Reading the interface between an antibody Fv and toxin Y4kP

The target was Y4kP, a bacterial toxin, and the binder was an antibody Fv made of a heavy and a light variable domain.

Target sequence: MKIEWLPVAEKNRASQLAYVAERNLWAAIDMGDAIEAAVERLVEHPHIGRLGRREGTRELVVVGTPYVIAYRIESETVVILRLLHGAQRWPRRL

Starting design: VH: EVKLDETGGGLVQPGRPMKLSCVASGFNFRTTFMNWVRQSPEKGLEWVAQIGVGGPDAETYYSDSVKGRFTISRDDSKSSVYLQMNNLRAEDMGIYYCTSLRRSGAYWGQGTLVTVSA VL: DVVMTQTPLSLPVSLGDQASISCRSSQSLQDDNGNSYVHWYLQKPGQSPKLLIYKNSNRASGVPDRFSGSGSGTDFTLKISRVEAEDLGVYFCSQAFYVHLTFGGGTKLEIK

The two are predicted to dock like this:
């Protein structure tokens, strides 16, 4: 499976990691590593995420963090739609 | 195998610019925080700049000694991080390392020497 | 910025001795969960620094168990239980709690 990040999902990741880094740099490093590990699991097992809150999407919790990856599967590509904090209001469209 | 390969160092006169480059391989560059750290006999290890993830939107941070003179940037398509150094001073002299902070191996290149001499 | 004060500057030892290196920070490096964000590096002659200990007490991959880190708040210690020839070099403490990274001045471990 290929991985593709939507521009908004890249911005989600950048913003969340910057926010954490300003408070605890090493925690941001660990969180970045955790996100990468979760995405690698989707390469090997794209259906492991639960069915998402929005139709046609799936959600994978990033273990050890408060974040959730919202994604969909298109042919041989996993498309990362958002990286969201689990306590955050879910956007109406992904 | 992880490699970080710094280039661009050399002799430069005070007040002149210089650009350092670092090419990375063996890890997922686009998801890694990148730093420049310099080393001199007088000051030891001194952090210079950091660039976060997120491509063109990545956050940048600078030590007070270089802020306004140096610019860190990255090109994820080339797995490269850069340091543009303007208005170089004698205090900027030293070995410049490209480094990434990861638990699995805080990786440092071999360094590139910057000599600032009138 | 956080000042990291490292002592001693030079530490002559015999092989097999215990070595102890101190690092003090000008601010607490401890979070609300009790984690301390002090890291230890070894720079061998002619090489770049390599990570030994992260978050005060965790050994990096491949680091022998004769290396240990301890401390809390602002006072931290690296210990080597039995010094071997491959342990010689300059040790640096650092903090990566704040974005503005800072390093100790270094401790040269050398054979007396």
């Amino acid at each position: 499976m290929k991985i593709e990040w939507l521009p908004v999902a890249e911005k989600n990741r950048a913003s969340q990691l910057a926010y954490v880094a300003e408070r605890n740099l090493w925690a941001a490093i660990d969180m970045g590593d955790a996100i990468e590990a979760a995405v690698e699991r989707l390469v090997e097992h794209p259906h492991i995420g639960r069915l998402g809150r929005r139709e046609g999407t799936r959600e994978l919790v990033v273990v050890g963090t408060p974040y959730v990856i919202a994604y969909r599967i298109e042919s041989e590509t996993v498309v990362i739609l958002r990286l969201l904090h689990g306590a955050q209001r879910w956007p109406r469209r992904l | 195998e992880v490699k970080l390969d710094e280039t661009g160092g050399g002799l430069v006169q005070p007040g002149r610019p210089m650009k350092l480059s670092c090419v990375a391989s063996g890890f997922n560059f686009r998801t890694t925080f990148m730093n420049w750290v310099r080393q001199s006999p007088e000051k030891g290890l001194e952090w210079v700049a950091q660039i976060g993830v997120g491509g063109p939107d990545a956050e940048t941070y600078y030590s007070d000694s270089v802020k306004g003179r140096f610019t860190i940037s990255r090109d994820d398509s080339k797995s490269s991080v850069y340091l543009q150094m303007n208005n170089l001073r004698a205090e900027d002299m030293g070995i410049y390392y490209c480094t990434s902070l990861r638990r699995s191996g805080a990786y440092w290149g071999q360094g590139t020497l910057v000599t600032v001499s009138a | 910025d956080v000042v990291m004060t490292q002592t001693p500057l030079s530490l002559p030892v015999s092989l097999g001795d215990q070595a102890s290196i101190s690092c003090r920070s000008s601010q607490s490096l401890q979070d609300d969960n009790g984690n301390s964000y002090v890291h230890w590096y070894l720079q061998k002659p002619g090489q770049s620094p390599k990570l030994l200990i992260y978050k005060n007490s965790n050994r990096a991959s491949g680091v022998p168990d004769r290396f240990s880190g301890s401390g809390s708040g602002t006072d931290f210690t690296l210990k080597i239980s039995r010094v071997e020839a491959e342990d010689l070099g300059v040790y640096f403490c650092s903090q990566a709690f704040y974005v503005h990274l800072t390093f100790g001045g270094g401790t040269k471990l050398e054979i007396k």

The site was almost entirely helical, running from P7 to E36, with N24 in a loop. It offered nonpolar side chains (L17, A21, L25, W26, I29) and acidic ones (E10, E22, D30, D33, E36). Binder residues carry the prefix H: or L: for their chain, and target residues have none. Numbering is sequential along each chain and follows no antibody scheme.

Every structure and outcome here was a computer prediction, and nothing was measured. Each mutant was made from, and compared with, the best design so far, called the baseline.

1. In this model, L:A96Q with L:F97S appeared to leave the binder far worse at binding the target. These CDR-L3 residues had formed backbone hydrogen bonds with W26 and L25, while their side chains rested against W26 and N24. The mutant could not be placed reliably on the target. Glutamine may have crowded W26, but the effects of the two changes could not be separated.

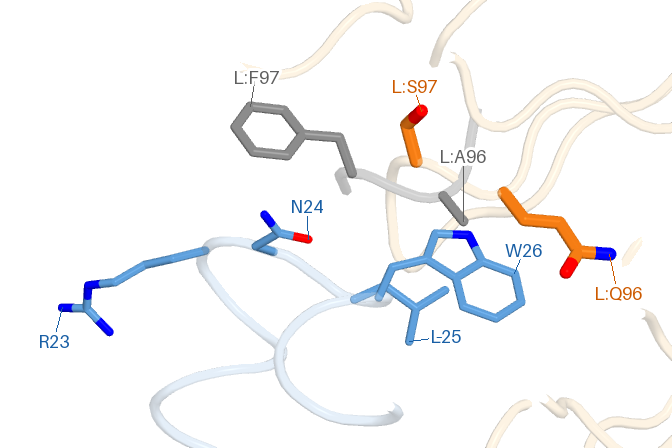
L:A96Q and L:F97S near N24, L25 and W26, with old side chains gray, new ones orange and target residues blue. Here and below, any dashes link polar atoms that lie close in one sampled model; the text counts only contacts that most of the models share.

2. Carrying H:V53L and H:P56G, the binder was expected to attach more firmly, and this mutant became the baseline. In CDR-H2, valine had touched A14 and L17, whereas the longer leucine met R13 and A14. Neither residue at H:56 made lasting contact. A better fit against the helix or a more flexible loop could have been responsible.

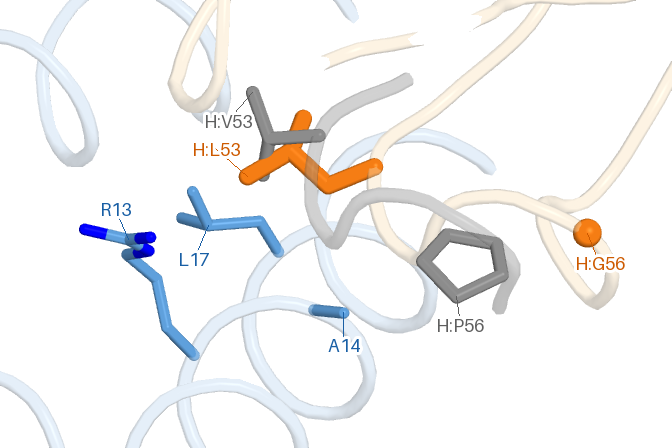
H:V53L and H:P56G with R13, A14 and L17.

3. With H:G54E and L:K55F, predicted affinity fell sharply. In CDR-L2, phenylalanine kept the lysine's contact with W26 but could not replace its salt bridge to D30, a plausible cost. H:G54 had grazed A14, and glutamate found no steady partner. The backbone bond between L:A96 and W26 also disappeared.

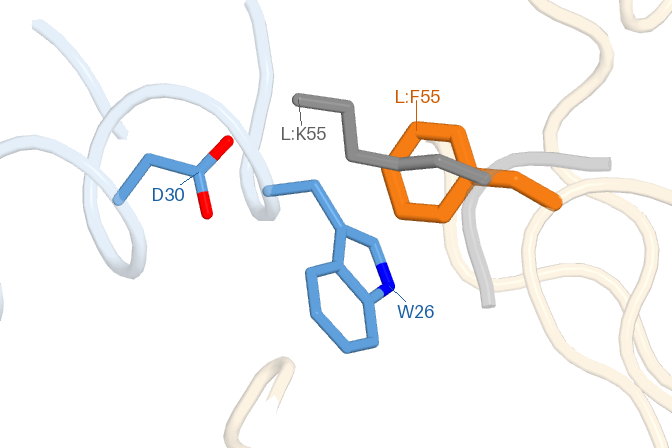
L:K55F with W26 and D30.

4. The L:Y37S mutant was predicted to bind better, and it became the baseline. The CDR-L1 tyrosine had hydrogen-bonded to N24 and leaned against N24 and W26. Serine hardly reached either, while L:D31 picked up a hydrogen bond to N24. The ring's contacts were evidently dispensable, though the contacts alone did not explain the gain.

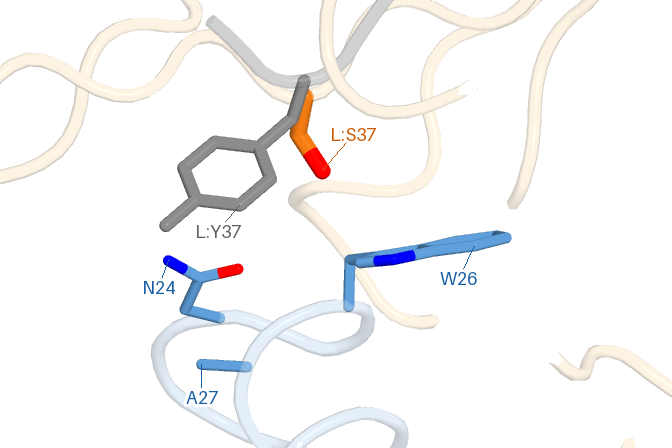
L:Y37S with N24, W26 and A27.

5. H:L101Y with L:K55E appeared, in the model, to make binding far worse. In CDR-H3, tyrosine touched W26 and I29 as leucine had. Glutamate at L:55 hydrogen-bonded to W26, but it put a negative charge beside D30, where lysine had formed a salt bridge. Repulsion was a likely cause, although the bulkier tyrosine may have contributed.

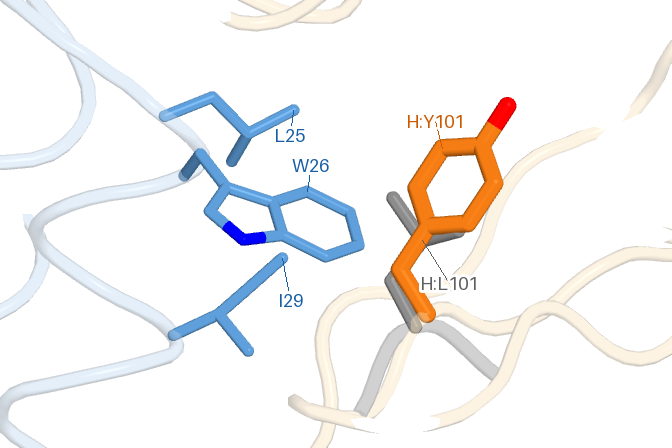
H:L101Y with L25, W26 and I29.

6. Carrying H:L53M and L:S37A, the binder was expected to attach about as firmly as the baseline, which was retained. Methionine kept the R13 contact and traded A14 for L17. Alanine settled against W26, which serine had only brushed, and the L:D31 bond to N24 was lost. Both positions seemed to tolerate a similarly sized substitute.

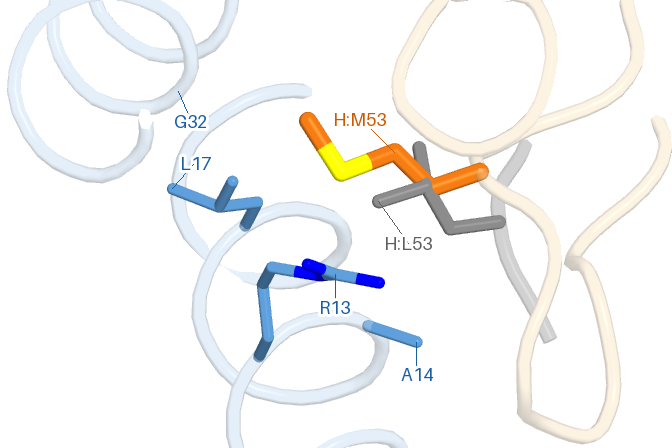
H:L53M with R13, A14 and L17.

7. With H:L101R and L:F97Y, computed affinity dropped steeply. Tyrosine preserved the N24 contact and the backbone bond to L25. Arginine still reached I29 but lost W26, and nearby H:R103 lost its salt bridge to D30. A charged side chain may have suited this nonpolar patch poorly, though neither change was tested alone.

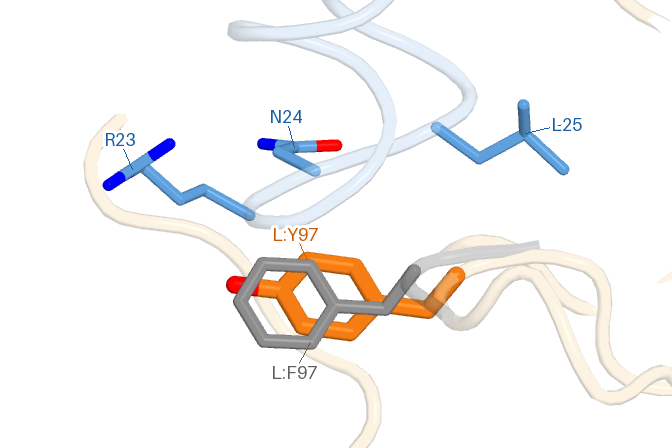
L:F97Y with R23, N24 and L25.

8. The mutant with H:R103S and L:V99I was predicted to bind better, and it became the baseline. Arginine had formed salt bridges with D30 and D33. Serine hydrogen-bonded to both and sat close against D33, with a backbone bond to it as well. In CDR-L3, isoleucine lay against A21 and E22, where valine had only skimmed A21 and L25. Closer fit at either position may have outweighed the lost charge pairing.

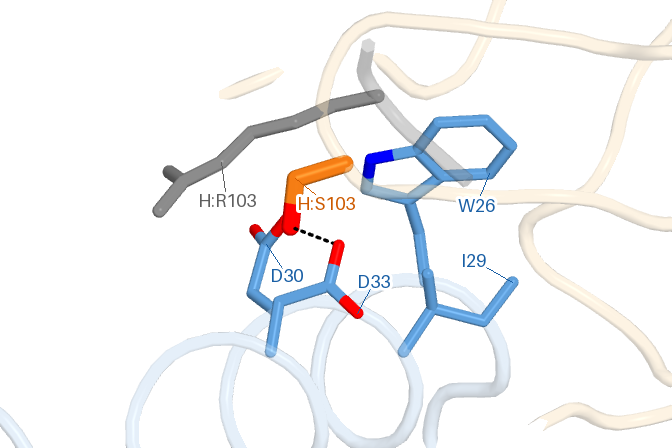
H:R103S with W26, I29, D30 and D33.

9. In this model, H:S104N appeared to leave the binder no better or worse at binding, and it was not kept. Neither side chain at this CDR-H3 position engaged the target steadily, so the swap presumably had little to act on.

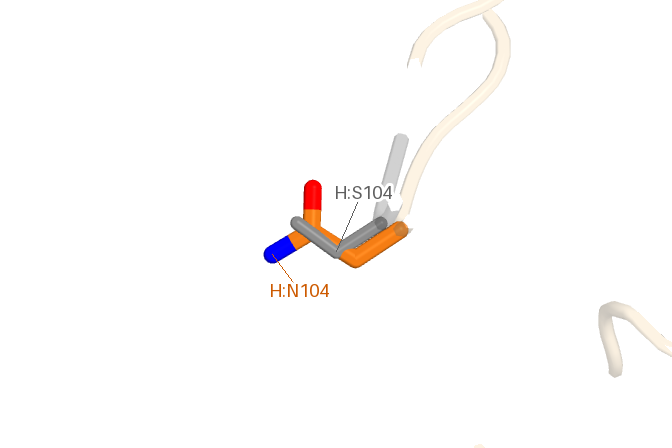
H:S104N, with no target residue close enough to be drawn.

10. Carrying L:D31T, the binder was expected to hold on about as firmly, so the baseline stood. Aspartate was by now only brushing N24, and threonine did the same. A negative charge did not seem necessary at this spot in CDR-L1.

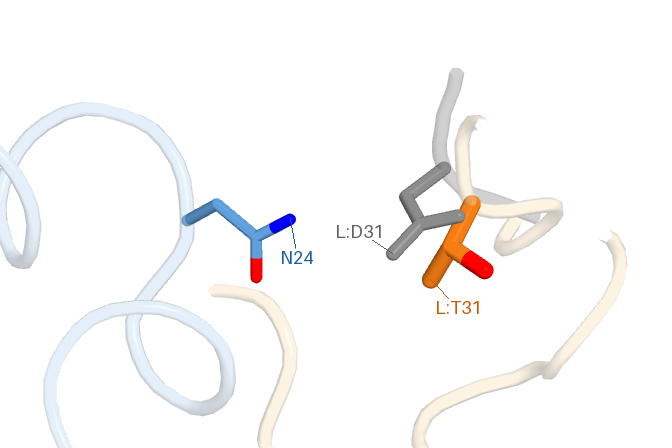
L:D31T with N24.

11. With H:G55A and L:F97L, predicted affinity stayed about where it was, and the baseline was unchanged. Glycine's faint contacts with P7, E10 and K11 vanished, while H:D57 gained a salt bridge to K11. Leucine reproduced the phenylalanine's N24 contact and backbone bond to L25, suggesting that L:97 needed no aromatic ring.

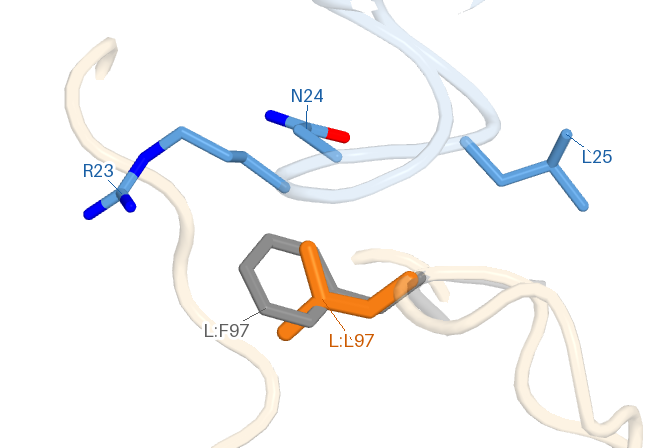
L:F97L with R23, N24 and L25.

12. The mutant with L:S37Y, L:A96G and L:F97L was predicted to bind about equally well, and it was set aside. The restored tyrosine again lay against N24 and W26. Glycine gave up alanine's side-chain contact with W26, but the backbone bonds to W26 and L25 survived, which may have been what mattered. Tyrosine carried no net penalty in this company, so the lesson of mutant 4 may have depended on context.

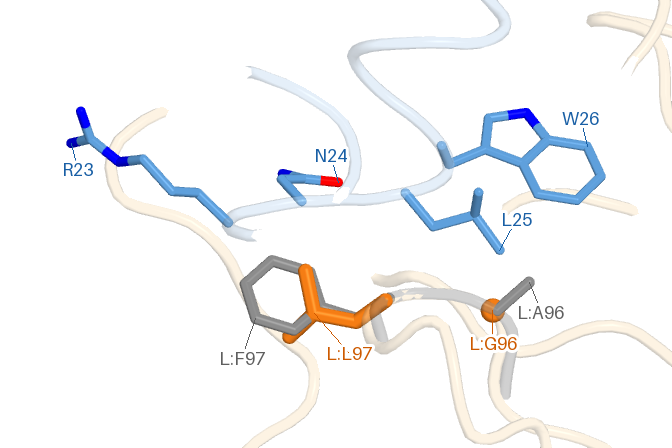
L:A96G and L:F97L with N24, L25 and W26.

13. H:S103D with L:S37K appeared, by the model's estimate, to leave binding far worse. Aspartate kept the backbone bond to D33, but replaced serine's side-chain hydrogen bonds with a like charge beside D30 and D33. Lysine pressed against W26, which serine had hardly touched, and the L:A96 backbone bond to W26 was lost. Either repulsion or crowding could have done the damage.

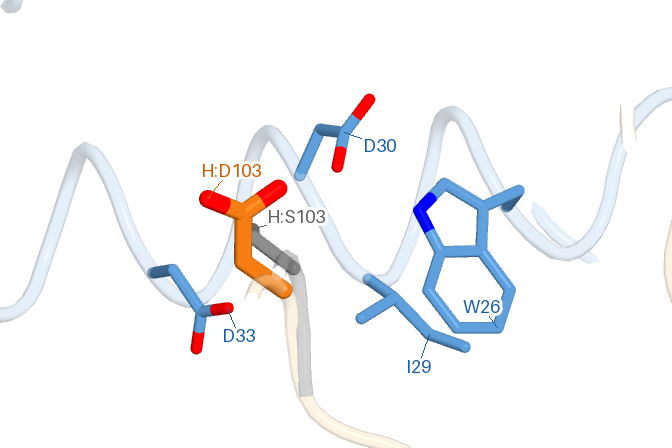
H:S103D with W26, I29, D30 and D33.

14. Carrying H:T32K, H:G105L and L:F97L, the binder was expected to attach more firmly, and this mutant became the baseline. In CDR-H1, threonine had lacked a steady partner, whereas lysine formed a salt bridge with E36. H:L105 lost glycine's glancing contact with W26, and L:L97 kept the N24 and L25 contacts. The new charge pair was the most evident explanation, but it was never isolated.

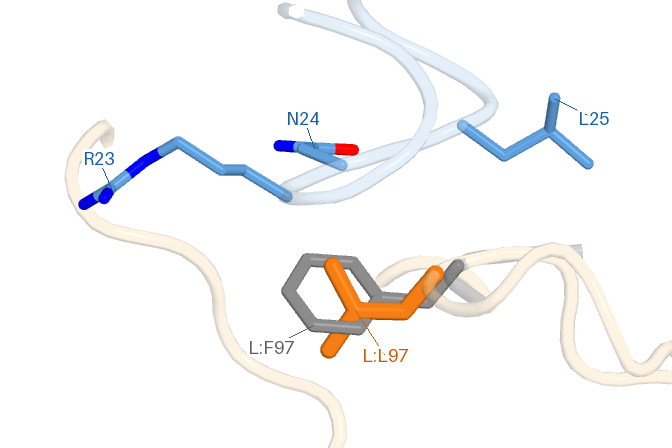
L:F97L with R23, N24 and L25.

15. With L:S37D and L:I99G, computed affinity fell. Aspartate, much like serine, stayed at the fringe of the site, near N24 and W26. Glycine barely reached A21 and E22, which isoleucine had covered, and H:R102 lost its salt bridge to D33. Contacts gained elsewhere with A18 and L25 apparently did not compensate.

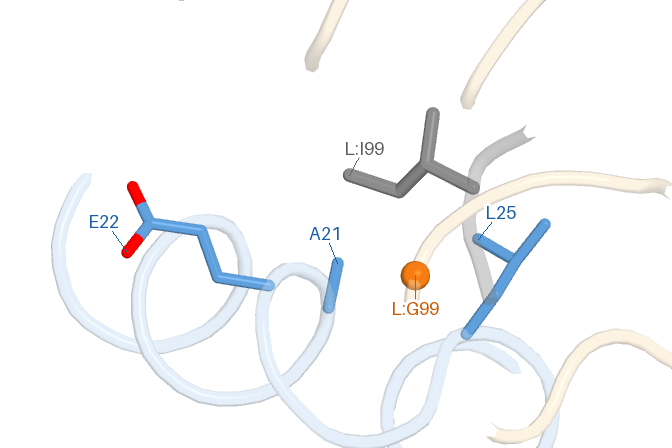
L:I99G with A21, E22 and L25.

16. The mutant with H:F33H and L:A96P was predicted to bind far worse. Phenylalanine in CDR-H1 had covered L17, A21 and A28, and alanine had touched W26 and bonded to its backbone. No dependable bound structure emerged. Histidine is more polar than phenylalanine, and proline constrains the backbone and lacks an amide hydrogen, so either could have upset the interface.

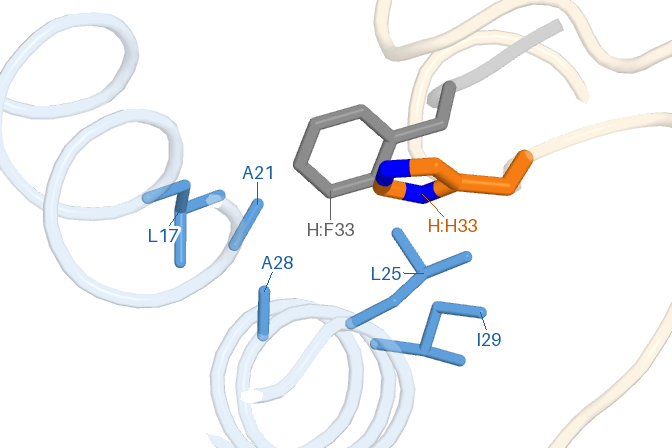
H:F33H with L17, A21, L25, A28 and I29.

The best design was mutant 14, predicted to bind far better than the start and with a confidently modelled interface. It carried H:T32K, H:V53L, H:P56G, H:R103S, H:G105L, L:Y37S, L:F97L and L:V99I.

Final design: VH: EVKLDETGGGLVQPGRPMKLSCVASGFNFRTKFMNWVRQSPEKGLEWVAQIGLGGGDAETYYSDSVKGRFTISRDDSKSSVYLQMNNLRAEDMGIYYCTSLRSSLAYWGQGTLVTVSA VL: DVVMTQTPLSLPVSLGDQASISCRSSQSLQDDNGNSSVHWYLQKPGQSPKLLIYKNSNRASGVPDRFSGSGSGTDFTLKISRVEAEDLGVYFCSQALYIHLTFGGGTKLEIK

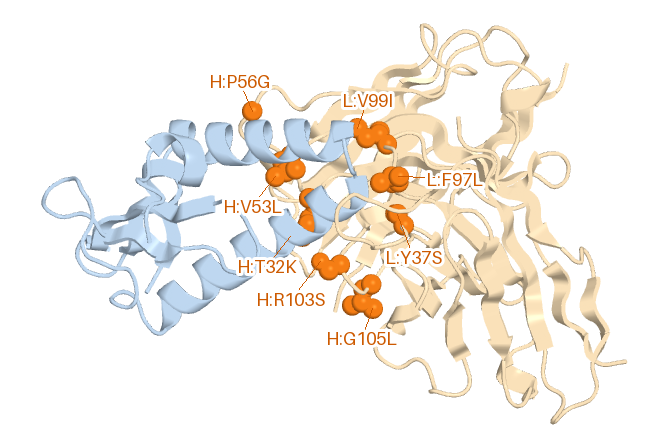
The final complex, with the target pale blue, the binder pale orange and side chains that differ from the start as orange spheres.

Because most changes were made in groups, the preferences at single positions remained inferences. The predictions favored nonpolar side chains over the middle of the site: H:F33 against L17, A21 and A28, leucine or methionine at H:53, H:L101 against W26 and I29, and L:I99 against A21 and E22. They also favored preserving the CDR-L3 backbone bonds to L25 and W26, with a small residue at L:96 and leucine or phenylalanine at L:97. Serine or alanine sufficed at L:37.

Along the acidic stretch, the predictions favored positive charges or hydrogen-bond donors: L:K55 for D30, H:R102 for D33, H:K32 for E36, and H:S103 for both D30 and D33. The choices to avoid, on this evidence, were acidic residues at L:55 or H:103, loss of the L:55 charge, glutamine or proline at L:96, tyrosine or arginine at H:101, histidine at H:33, and removal of the L:99 side chain.